# Side-chain substitutions in an antibody Fv against a Roseivivax DUF6455 protein

The site on this DUF6455 domain-containing protein from Roseivivax poses a problem of mixed chemistry. A long loop runs from acidic residues into a largely nonpolar stretch, then meets a helix bearing both charges. A binder must repay the cost of stripping water from all three regions. All structures and outcomes here come from a prediction model, and real binding may differ.

Target sequence: MRPQPLGDPRRHLMRVRRMAKAIGADPAAARNSGVIEHAEWAEIVTRCRSCGAPERCDDWLDAHEESPDAMPGCLNARILEKLKP

Starting Fv, the first lead: VH: EVQLQESGPSLVKPSQTLSLTCSVTGDSITNNFWSWIRKFPGNKLEYMGYISRRGNTQYHPSLKSRISITRDTSKNQYYLQLNSVTTEDTATYYCASLTKIVWGAGTTVTVSS VL: DIVLTQSPATLSVTPGDSVSLSCRASQSIFDSLHWYQQKSHESPRLLIKYADLLLSGIPSRFSGSGSGTDFTLSINSVETEDFGMYFCQQSNETPRTFGGGTKLEIK

A model of the two together, with the target as the first chain:
Amino acid sequence: MRPQPLGDPRRHLMRVRRMAKAIGADPAAARNSGVIEHAEWAEIVTRCRSCGAPERCDDWLDAHEESPDAMPGCLNARILEKLKP
Amino acid sequence: EVQLQESGPSLVKPSQTLSLTCSVTGDSITNNFWSWIRKFPGNKLEYMGYISRRGNTQYHPSLKSRISITRDTSKNQYYLQLNSVTTEDTATYYCASLTKIVWGAGTTVTVSS
Amino acid sequence: DIVLTQSPATLSVTPGDSVSLSCRASQSIFDSLHWYQQKSHESPRLLIKYADLLLSGIPSRFSGSGSGTDFTLSINSVETEDFGMYFCQQSNETPRTFGGGTKLEIK
Repeated sequence: MRPQPLGDPRRHLMRVRRMAKAIGADPAAARNSGVIEHAEWAEIVTRCRSCGAPERCDDWLDAHEESPDAMPGCLNARILEKLKP
Repeated sequence: EVQLQESGPSLVKPSQTLSLTCSVTGDSITNNFWSWIRKFPGNKLEYMGYISRRGNTQYHPSLKSRISITRDTSKNQYYLQLNSVTTEDTATYYCASLTKIVWGAGTTVTVSS
Repeated sequence: DIVLTQSPATLSVTPGDSVSLSCRASQSIFDSLHWYQQKSHESPRLLIKYADLLLSGIPSRFSGSGSGTDFTLSINSVETEDFGMYFCQQSNETPRTFGGGTKLEIK
């Protein structure tokens, strides 16, 4: 079993932000209100960096400026659902 | 609080167009994804489609040729039009918010001569 | 279309019993499986999103589990207000589809 390097932190941060925007989640508001802490936000980004389908995610995000749900198989779907206002 | 109410005819003749209105209070129609779902006799549910925050639509493929979902932001309403109905379109029709998880009470439509 | 098969079709129990309702998908839907309750003469009510995310305001006796093709809704110690229909629904691909439902009824 070979190690799987984490994806680029800047690209995955942007993927998380785009996914949140598309589904109407607001991570900044959630952090400001205490719904999630800074450490939880870092976990969301790190989880996205472990995703095995970043190119499929980019394609999906390009096709979905808005969506009622996160991309199927998105590792952050459940936590982003909690971040909807 | 967000509330949704369906309105429209309870009886439609075959081959006609079924037209329903969903009136939304407590939120702006542009803030959410708004859907139509129907429940057939025998408790089968079918997701018909939605209109997005920006006004874009997605429809069930089997209905695509005869369904239209539209909205009027000044009235805070969205609409279902289903063309060329048959008796198999007899169902209870619900409007529902996808992201705030609120449903209307439903309206029963019978398609009969 | 993704077919969701719910079993059993009817489940007769006494209040206080614990139950599990099954939903099986015709292909993998990851965790994009959601559970609704519909009581007589009421609108459907969303209980659980993404297989196991219990929504705010839903009693903690409800829980969900599963991923891929096999999913379970569990009710620990059924209460009288829990009787009614339970539907699963997938959002993995268009069209979104519902299962045929499980009727939870008093024995």

Numbering is sequential along each chain, not by antibody convention. Binder residues and substitutions are marked heavy or light; all other residues are the target's.

## 1. CDR-H3 and the light framework

Engineered into the starting design, heavy I101N and light K49N are predicted to roughly preserve binding. Light K49 forms salt bridges with D69 and E81, whereas asparagine only grazes E81; heavy 101 loses a marginal contact with E81. Relief of repulsion between light K49 and K84 may offset the lost bridges. Neither substitution is kept.

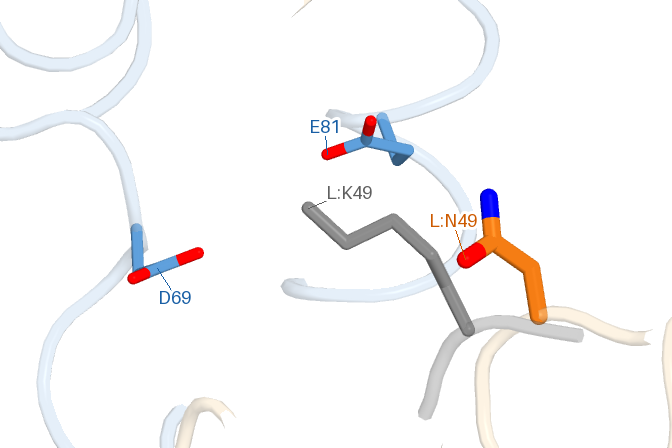
Light K49N near D69 and E81, with the old side chain gray, the new one orange and target residues blue. Only one of the repeated predictions is pictured each time, with dashes for its possible hydrogen bonds; the discussion ignores those that don't recur across predictions.

## 2. CDR-H2 and CDR-L1

Versus the current lead, the mutant with heavy R54K and light D31W is predicted to be the stronger binder. Heavy K54 retains the salt bridge to E65 but loses a backbone hydrogen bond to E66. Light 31 trades a salt bridge with R78 for packing against G73, C74, L75 and R78, plus a hydrogen bond to the C74 backbone. The indole, a broad ring with an NH donor, is the likelier source of the gain. Both substitutions are carried forward.

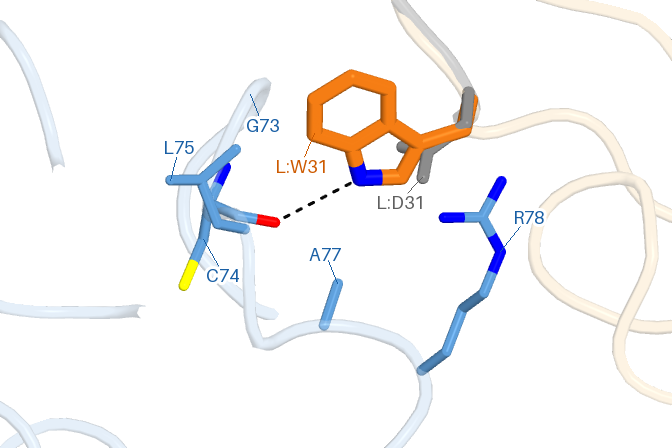
Light D31W beside G73, C74, L75 and R78.

## 3. CDR-H2, CDR-L1 and CDR-L3

If heavy R53P and light W31V, N92A and T94D are introduced, the expected result is severe impairment. Light V31 reaches only R78, giving up the loop contacts. Heavy P53 loses arginine's bonds to A22 and E66, light A92 only brushes P72, and light 94 stays out of steady contact. These losses cannot be separated, and the lead stands.

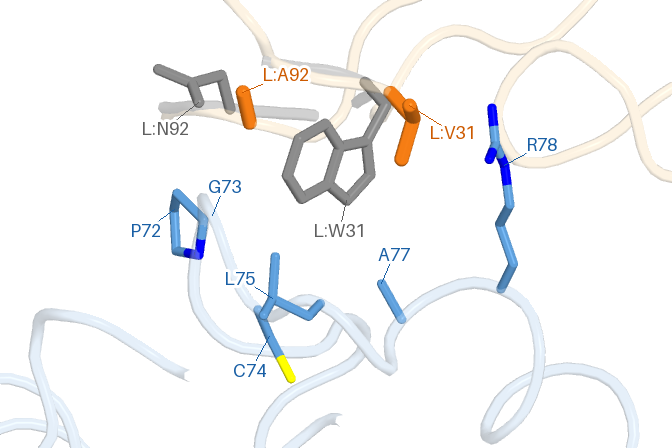
Light W31V and N92A near P72, G73, C74, L75 and R78.

## 4. CDR-H2 and CDR-L2

Heavy R53W with light A51E appears, in the model, to have little effect on binding. Tryptophan loses the salt bridge to E66 and the hydrogen bond to the A22 backbone, but packs and hydrogen-bonds against E66. Light 51 remains peripheral to R78. A positive charge at heavy 53 thus seems dispensable. The lead is unchanged.

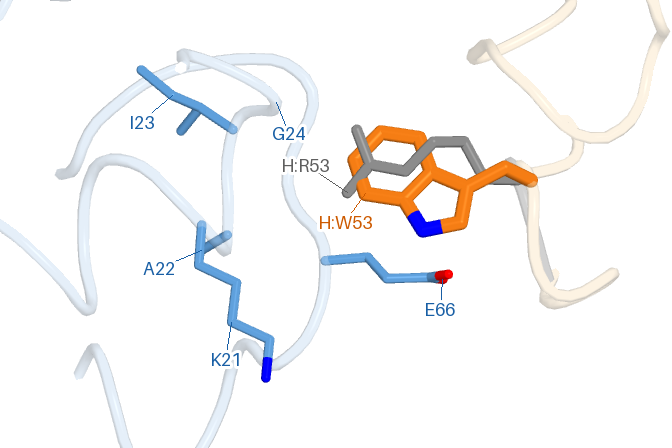
Heavy R53W near A22 and E66.

## 5. CDR-H2 and CDR-L2

With heavy S52Y and light Y50V, D52Y and L53D, predicted binding goes down sharply. The mutant cannot be placed reliably, so its contacts are unknown. In the lead, heavy S52 hydrogen-bonds to E66, while the three light residues cover the helix from A77 to K82. Shrinking light Y50 and putting a carboxylate near E81 are plausible liabilities. The mutant is dropped.

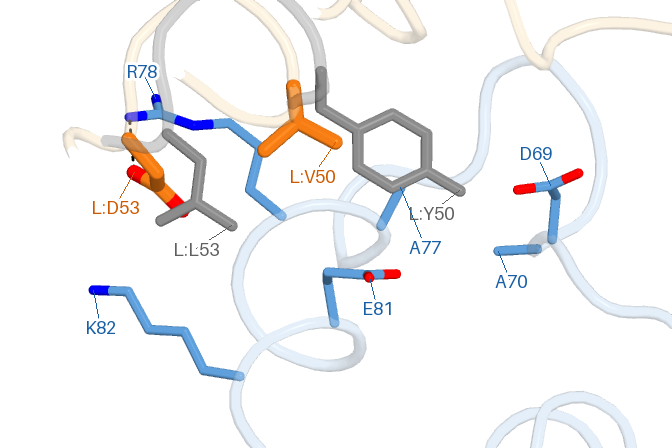
Light Y50V and L53D near A70, A77, R78, E81 and K82.

## 6. Position 52 of each chain

Owing to heavy S52D and light D52S, the modelled interaction is reinforced. Light 52 exchanges its salt bridge with R78 for a hydrogen bond, while heavy 52 replaces its hydrogen bond to E66 with a close approach of like charges. Packing is added between heavy R53 and E66 and between light S91 and D69, but the contacts do not readily explain the gain. This mutant becomes the current lead.

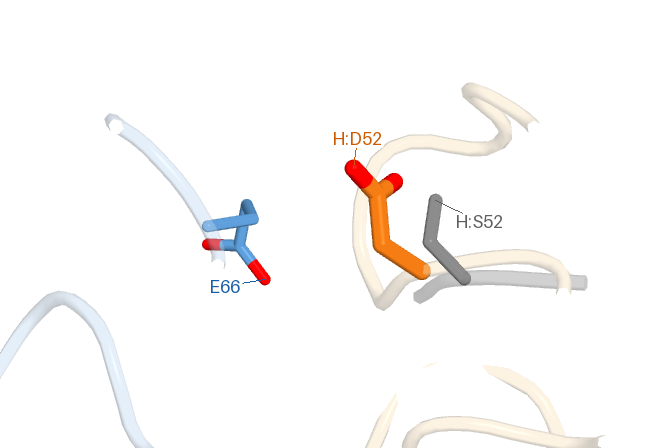
Heavy S52D beside E66.

## 7. CDR-H1, CDR-H2 and CDR-L1

Built into the current lead, heavy F33T and R53K with light F30S and S32R are predicted to loosen binding greatly. No dependable pose emerges. In the lead, heavy F33 lies against E66, S67 and P68, and light F30 against P72 and G73. Aromatic rings stack well on proline, so replacing both with small polar groups may be the main cost. Nothing is kept.

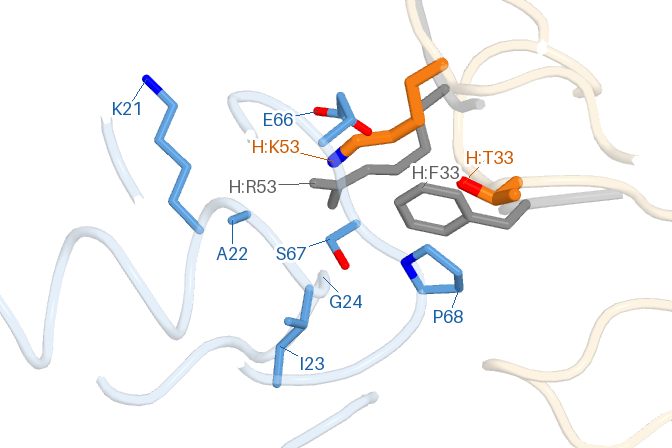
Heavy R53K and F33T, overlaid on the earlier design's pose, near A22, E66, S67 and P68.

## 8. CDR-H1 and CDR-L1

Against the current lead, the mutant with heavy N32H and light W31T is expected to be a far weaker binder. Heavy 32 makes no lasting contact in either form. Light T31 abandons G73, C74 and L75 and only skims R78, and heavy R53 loses its bond to A22. Threonine is probably too short to replace the indole. The lead stands.

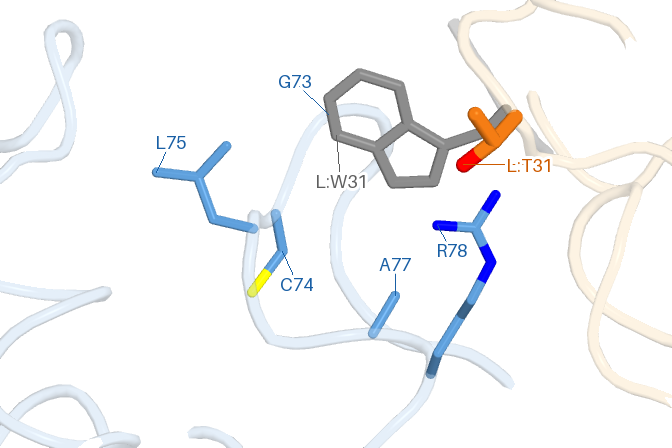
Light W31T near G73, C74, L75 and R78.

## 9. CDR-H3 and CDR-L1

If heavy T99V and I101L are combined with light F30Y and W31F, the prediction is a large loss of binding. Both heavy positions remain marginal, and light Y30 still covers P72 and G73. Light F31, lacking an NH donor, loses the C74 hydrogen bond and packs against A77 and R78 instead of the loop. Aromaticity alone seems insufficient here, and the mutant is discarded.

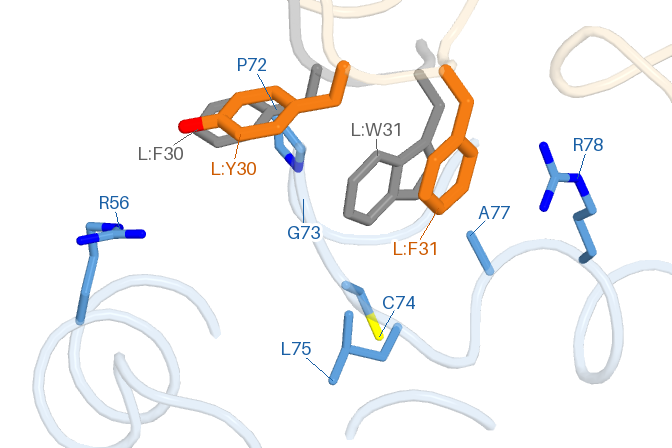
Light W31F and F30Y near P72, G73, C74, A77 and R78.

## 10. CDR-H2 and the light-chain loops

Heavy R53K with light F30Y, L53V and R96N appears to impair modelled binding severely. The pose is too uncertain to interpret. The substitutions remove the charge that pairs light R96 with D69 and shorten light L53, which spans R78, E81 and K82; either could matter. The lead is retained.

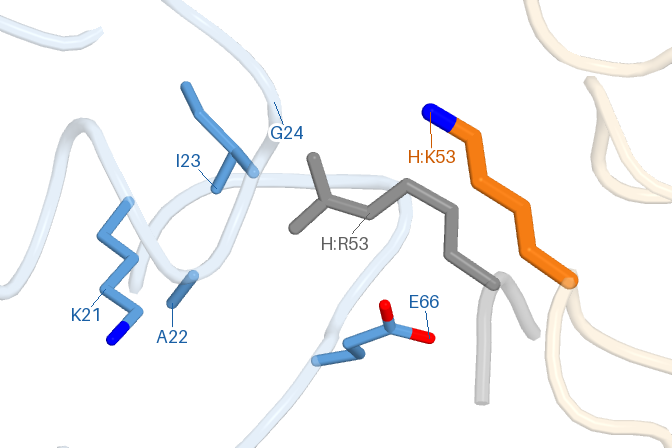
Heavy R53K near K21, A22 and E66.

## 11. CDR-H2 and CDR-L2

With heavy R53V and light Y50M, computed binding falls steeply. Valine still touches E66 but loses arginine's salt bridge and its bonds to the K21 and A22 backbone, while heavy D52 and K54 cease packing against E66. Methionine covers A77, R78 and E81 as tyrosine does, without the hydrogen bonds to A70 and R78. Both sides of the interface thus lose polar contacts, and neither substitution is kept.

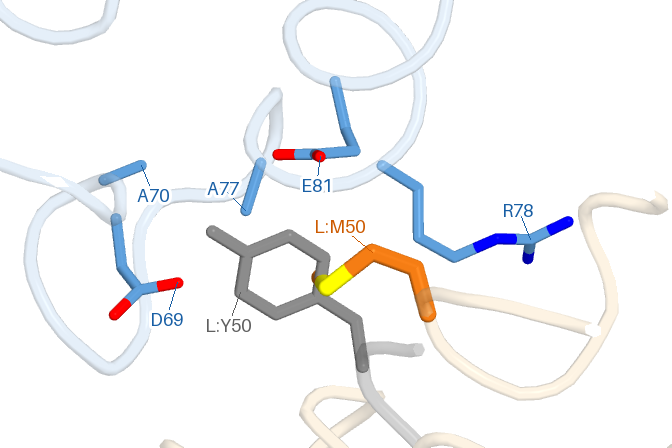
Light Y50M near A70, A77, R78 and E81.

## 12. CDR-H2, CDR-H3 and CDR-L3

Through heavy D52S, R53P and I101H with light N92A, the predicted interaction is strengthened. Heavy S52 removes the repulsion with E66 and restores a hydrogen bond. Heavy P53 scarcely contacts E66, but heavy K54 and N56 gain hydrogen bonds to it, perhaps because proline stiffens the loop. Heavy H101 hydrogen-bonds to E81, and light A92 still packs against P72. All four are carried forward. Heavy R53P and light N92A also occur in mutant 3, which suggests that its loss comes from light W31V or T94D.

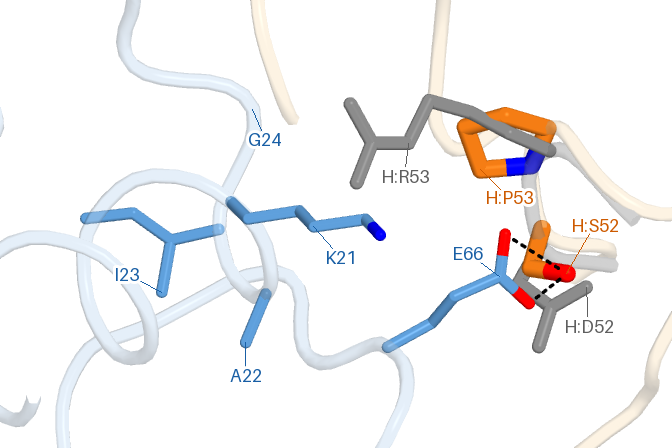
Heavy R53P and D52S near K21, A22 and E66.

## 13. CDR-H2, CDR-H3, CDR-L2 and CDR-L3

Placed in the current lead, heavy S52K and H101Y with light Y50I and R96N are predicted to loosen binding. Heavy Y101 keeps the E81 bond, but heavy K52 only packs against E66 despite its complementary charge, and heavy N56 loses its bond there. Light I50 forfeits the A70 hydrogen bond, and light N96 the D69 salt bridge. These polar losses probably add up. The lead stands.

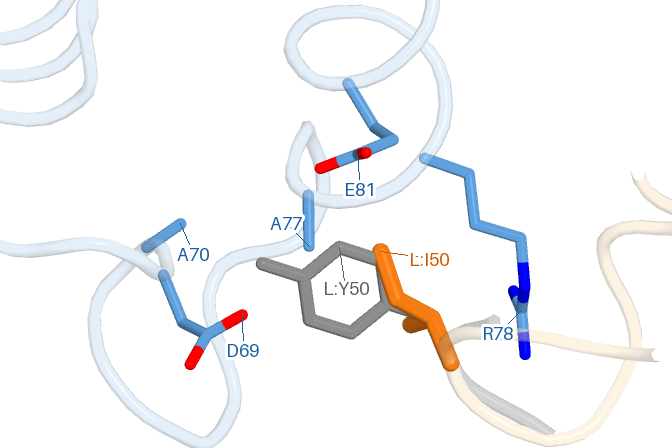
Light Y50I near A70, A77, R78 and E81.

## 14. CDR-L2 and CDR-L3

Versus the current lead, the mutant with light L53Y and S91D is predicted to be the weaker binder. Tyrosine keeps R78 and E81 but loses leucine's contact with K82. Light D91 sets a carboxylate against D69, a likely penalty, although mutant 6 accommodates like charges elsewhere. Neither substitution is adopted.

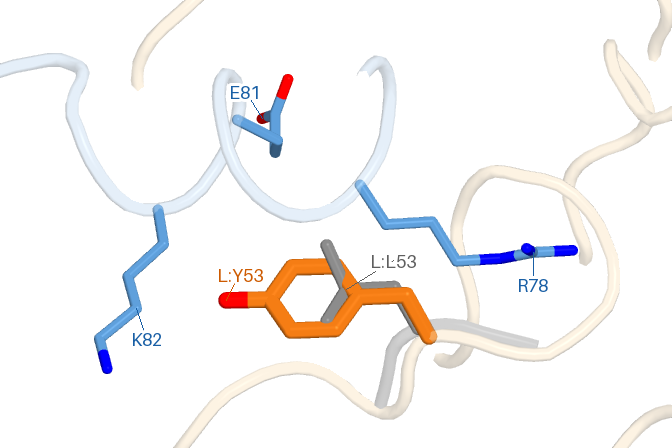
Light L53Y near R78, E81 and K82.

## 15. CDR-H2 and CDR-L1

If heavy P53R and light F30G are introduced, binding is expected to be impaired. Arginine regains its bonds to K21, A22 and E66. Glycine, however, leaves P72 and G73 uncovered, and light W31 loses contact with R78. The lost packing seems to outweigh the restored bonds, and the lead is retained.

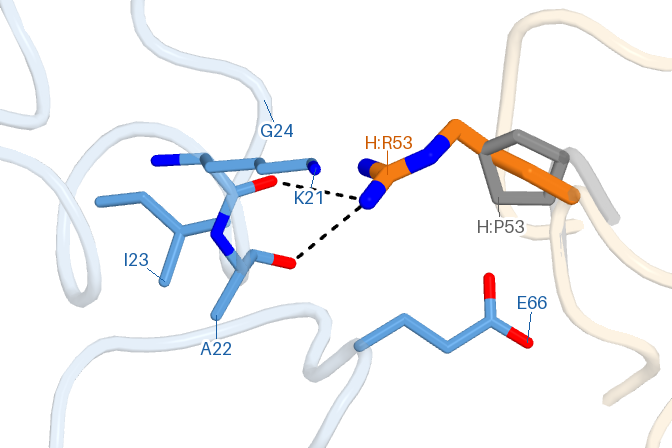
Heavy P53R near K21, A22 and E66.

## What the target asks of a binder

Mutant 12 is the best design, with a confidently modelled interface and far better predicted binding than the start. It carries heavy R53P, R54K and I101H and light D31W, D52S and N92A.

Final sequence: VH: EVQLQESGPSLVKPSQTLSLTCSVTGDSITNNFWSWIRKFPGNKLEYMGYISPKGNTQYHPSLKSRISITRDTSKNQYYLQLNSVTTEDTATYYCASLTKHVWGAGTTVTVSS VL: DIVLTQSPATLSVTPGDSVSLSCRASQSIFWSLHWYQQKSHESPRLLIKYASLLLSGIPSRFSGSGSGTDFTLSINSVETEDFGMYFCQQSAETPRTFGGGTKLEIK

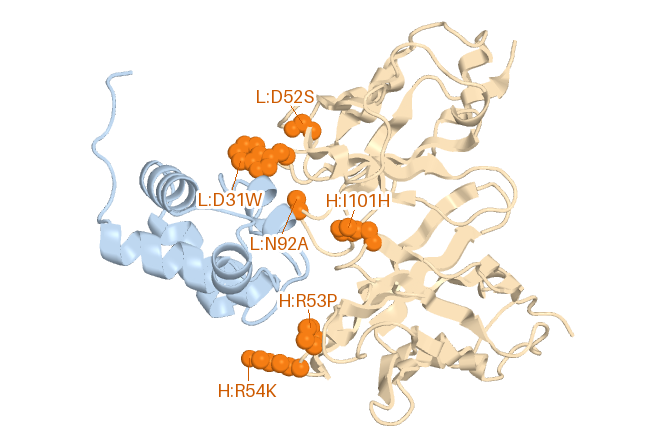
The final complex, with the target pale blue, the binder pale orange and side chains that differ from the start as orange spheres.

The predictions favor aromatic cover for the target's loop: heavy F33 and Y50 on P68, light F30 on P72 and G73, and especially light W31, which combines packing with a hydrogen bond to C74. Along the helix, they favor light Y50 and L53 for packing, with light S52 and heavy H101 bonding to R78 and E81. The acidic residues are met by heavy K54 at E65, small polar heavy S52 and N56 at E66, and light R96 at D69. The salt bridges of light K49, light D52 and heavy R53 appear expendable.

Because substitutions are always tested in combination, individual roles remain inferences. On that basis, the predictions argue against replacing light W31 or Y50, shrinking light F30, neutralizing light R96, or placing an acid beside D69.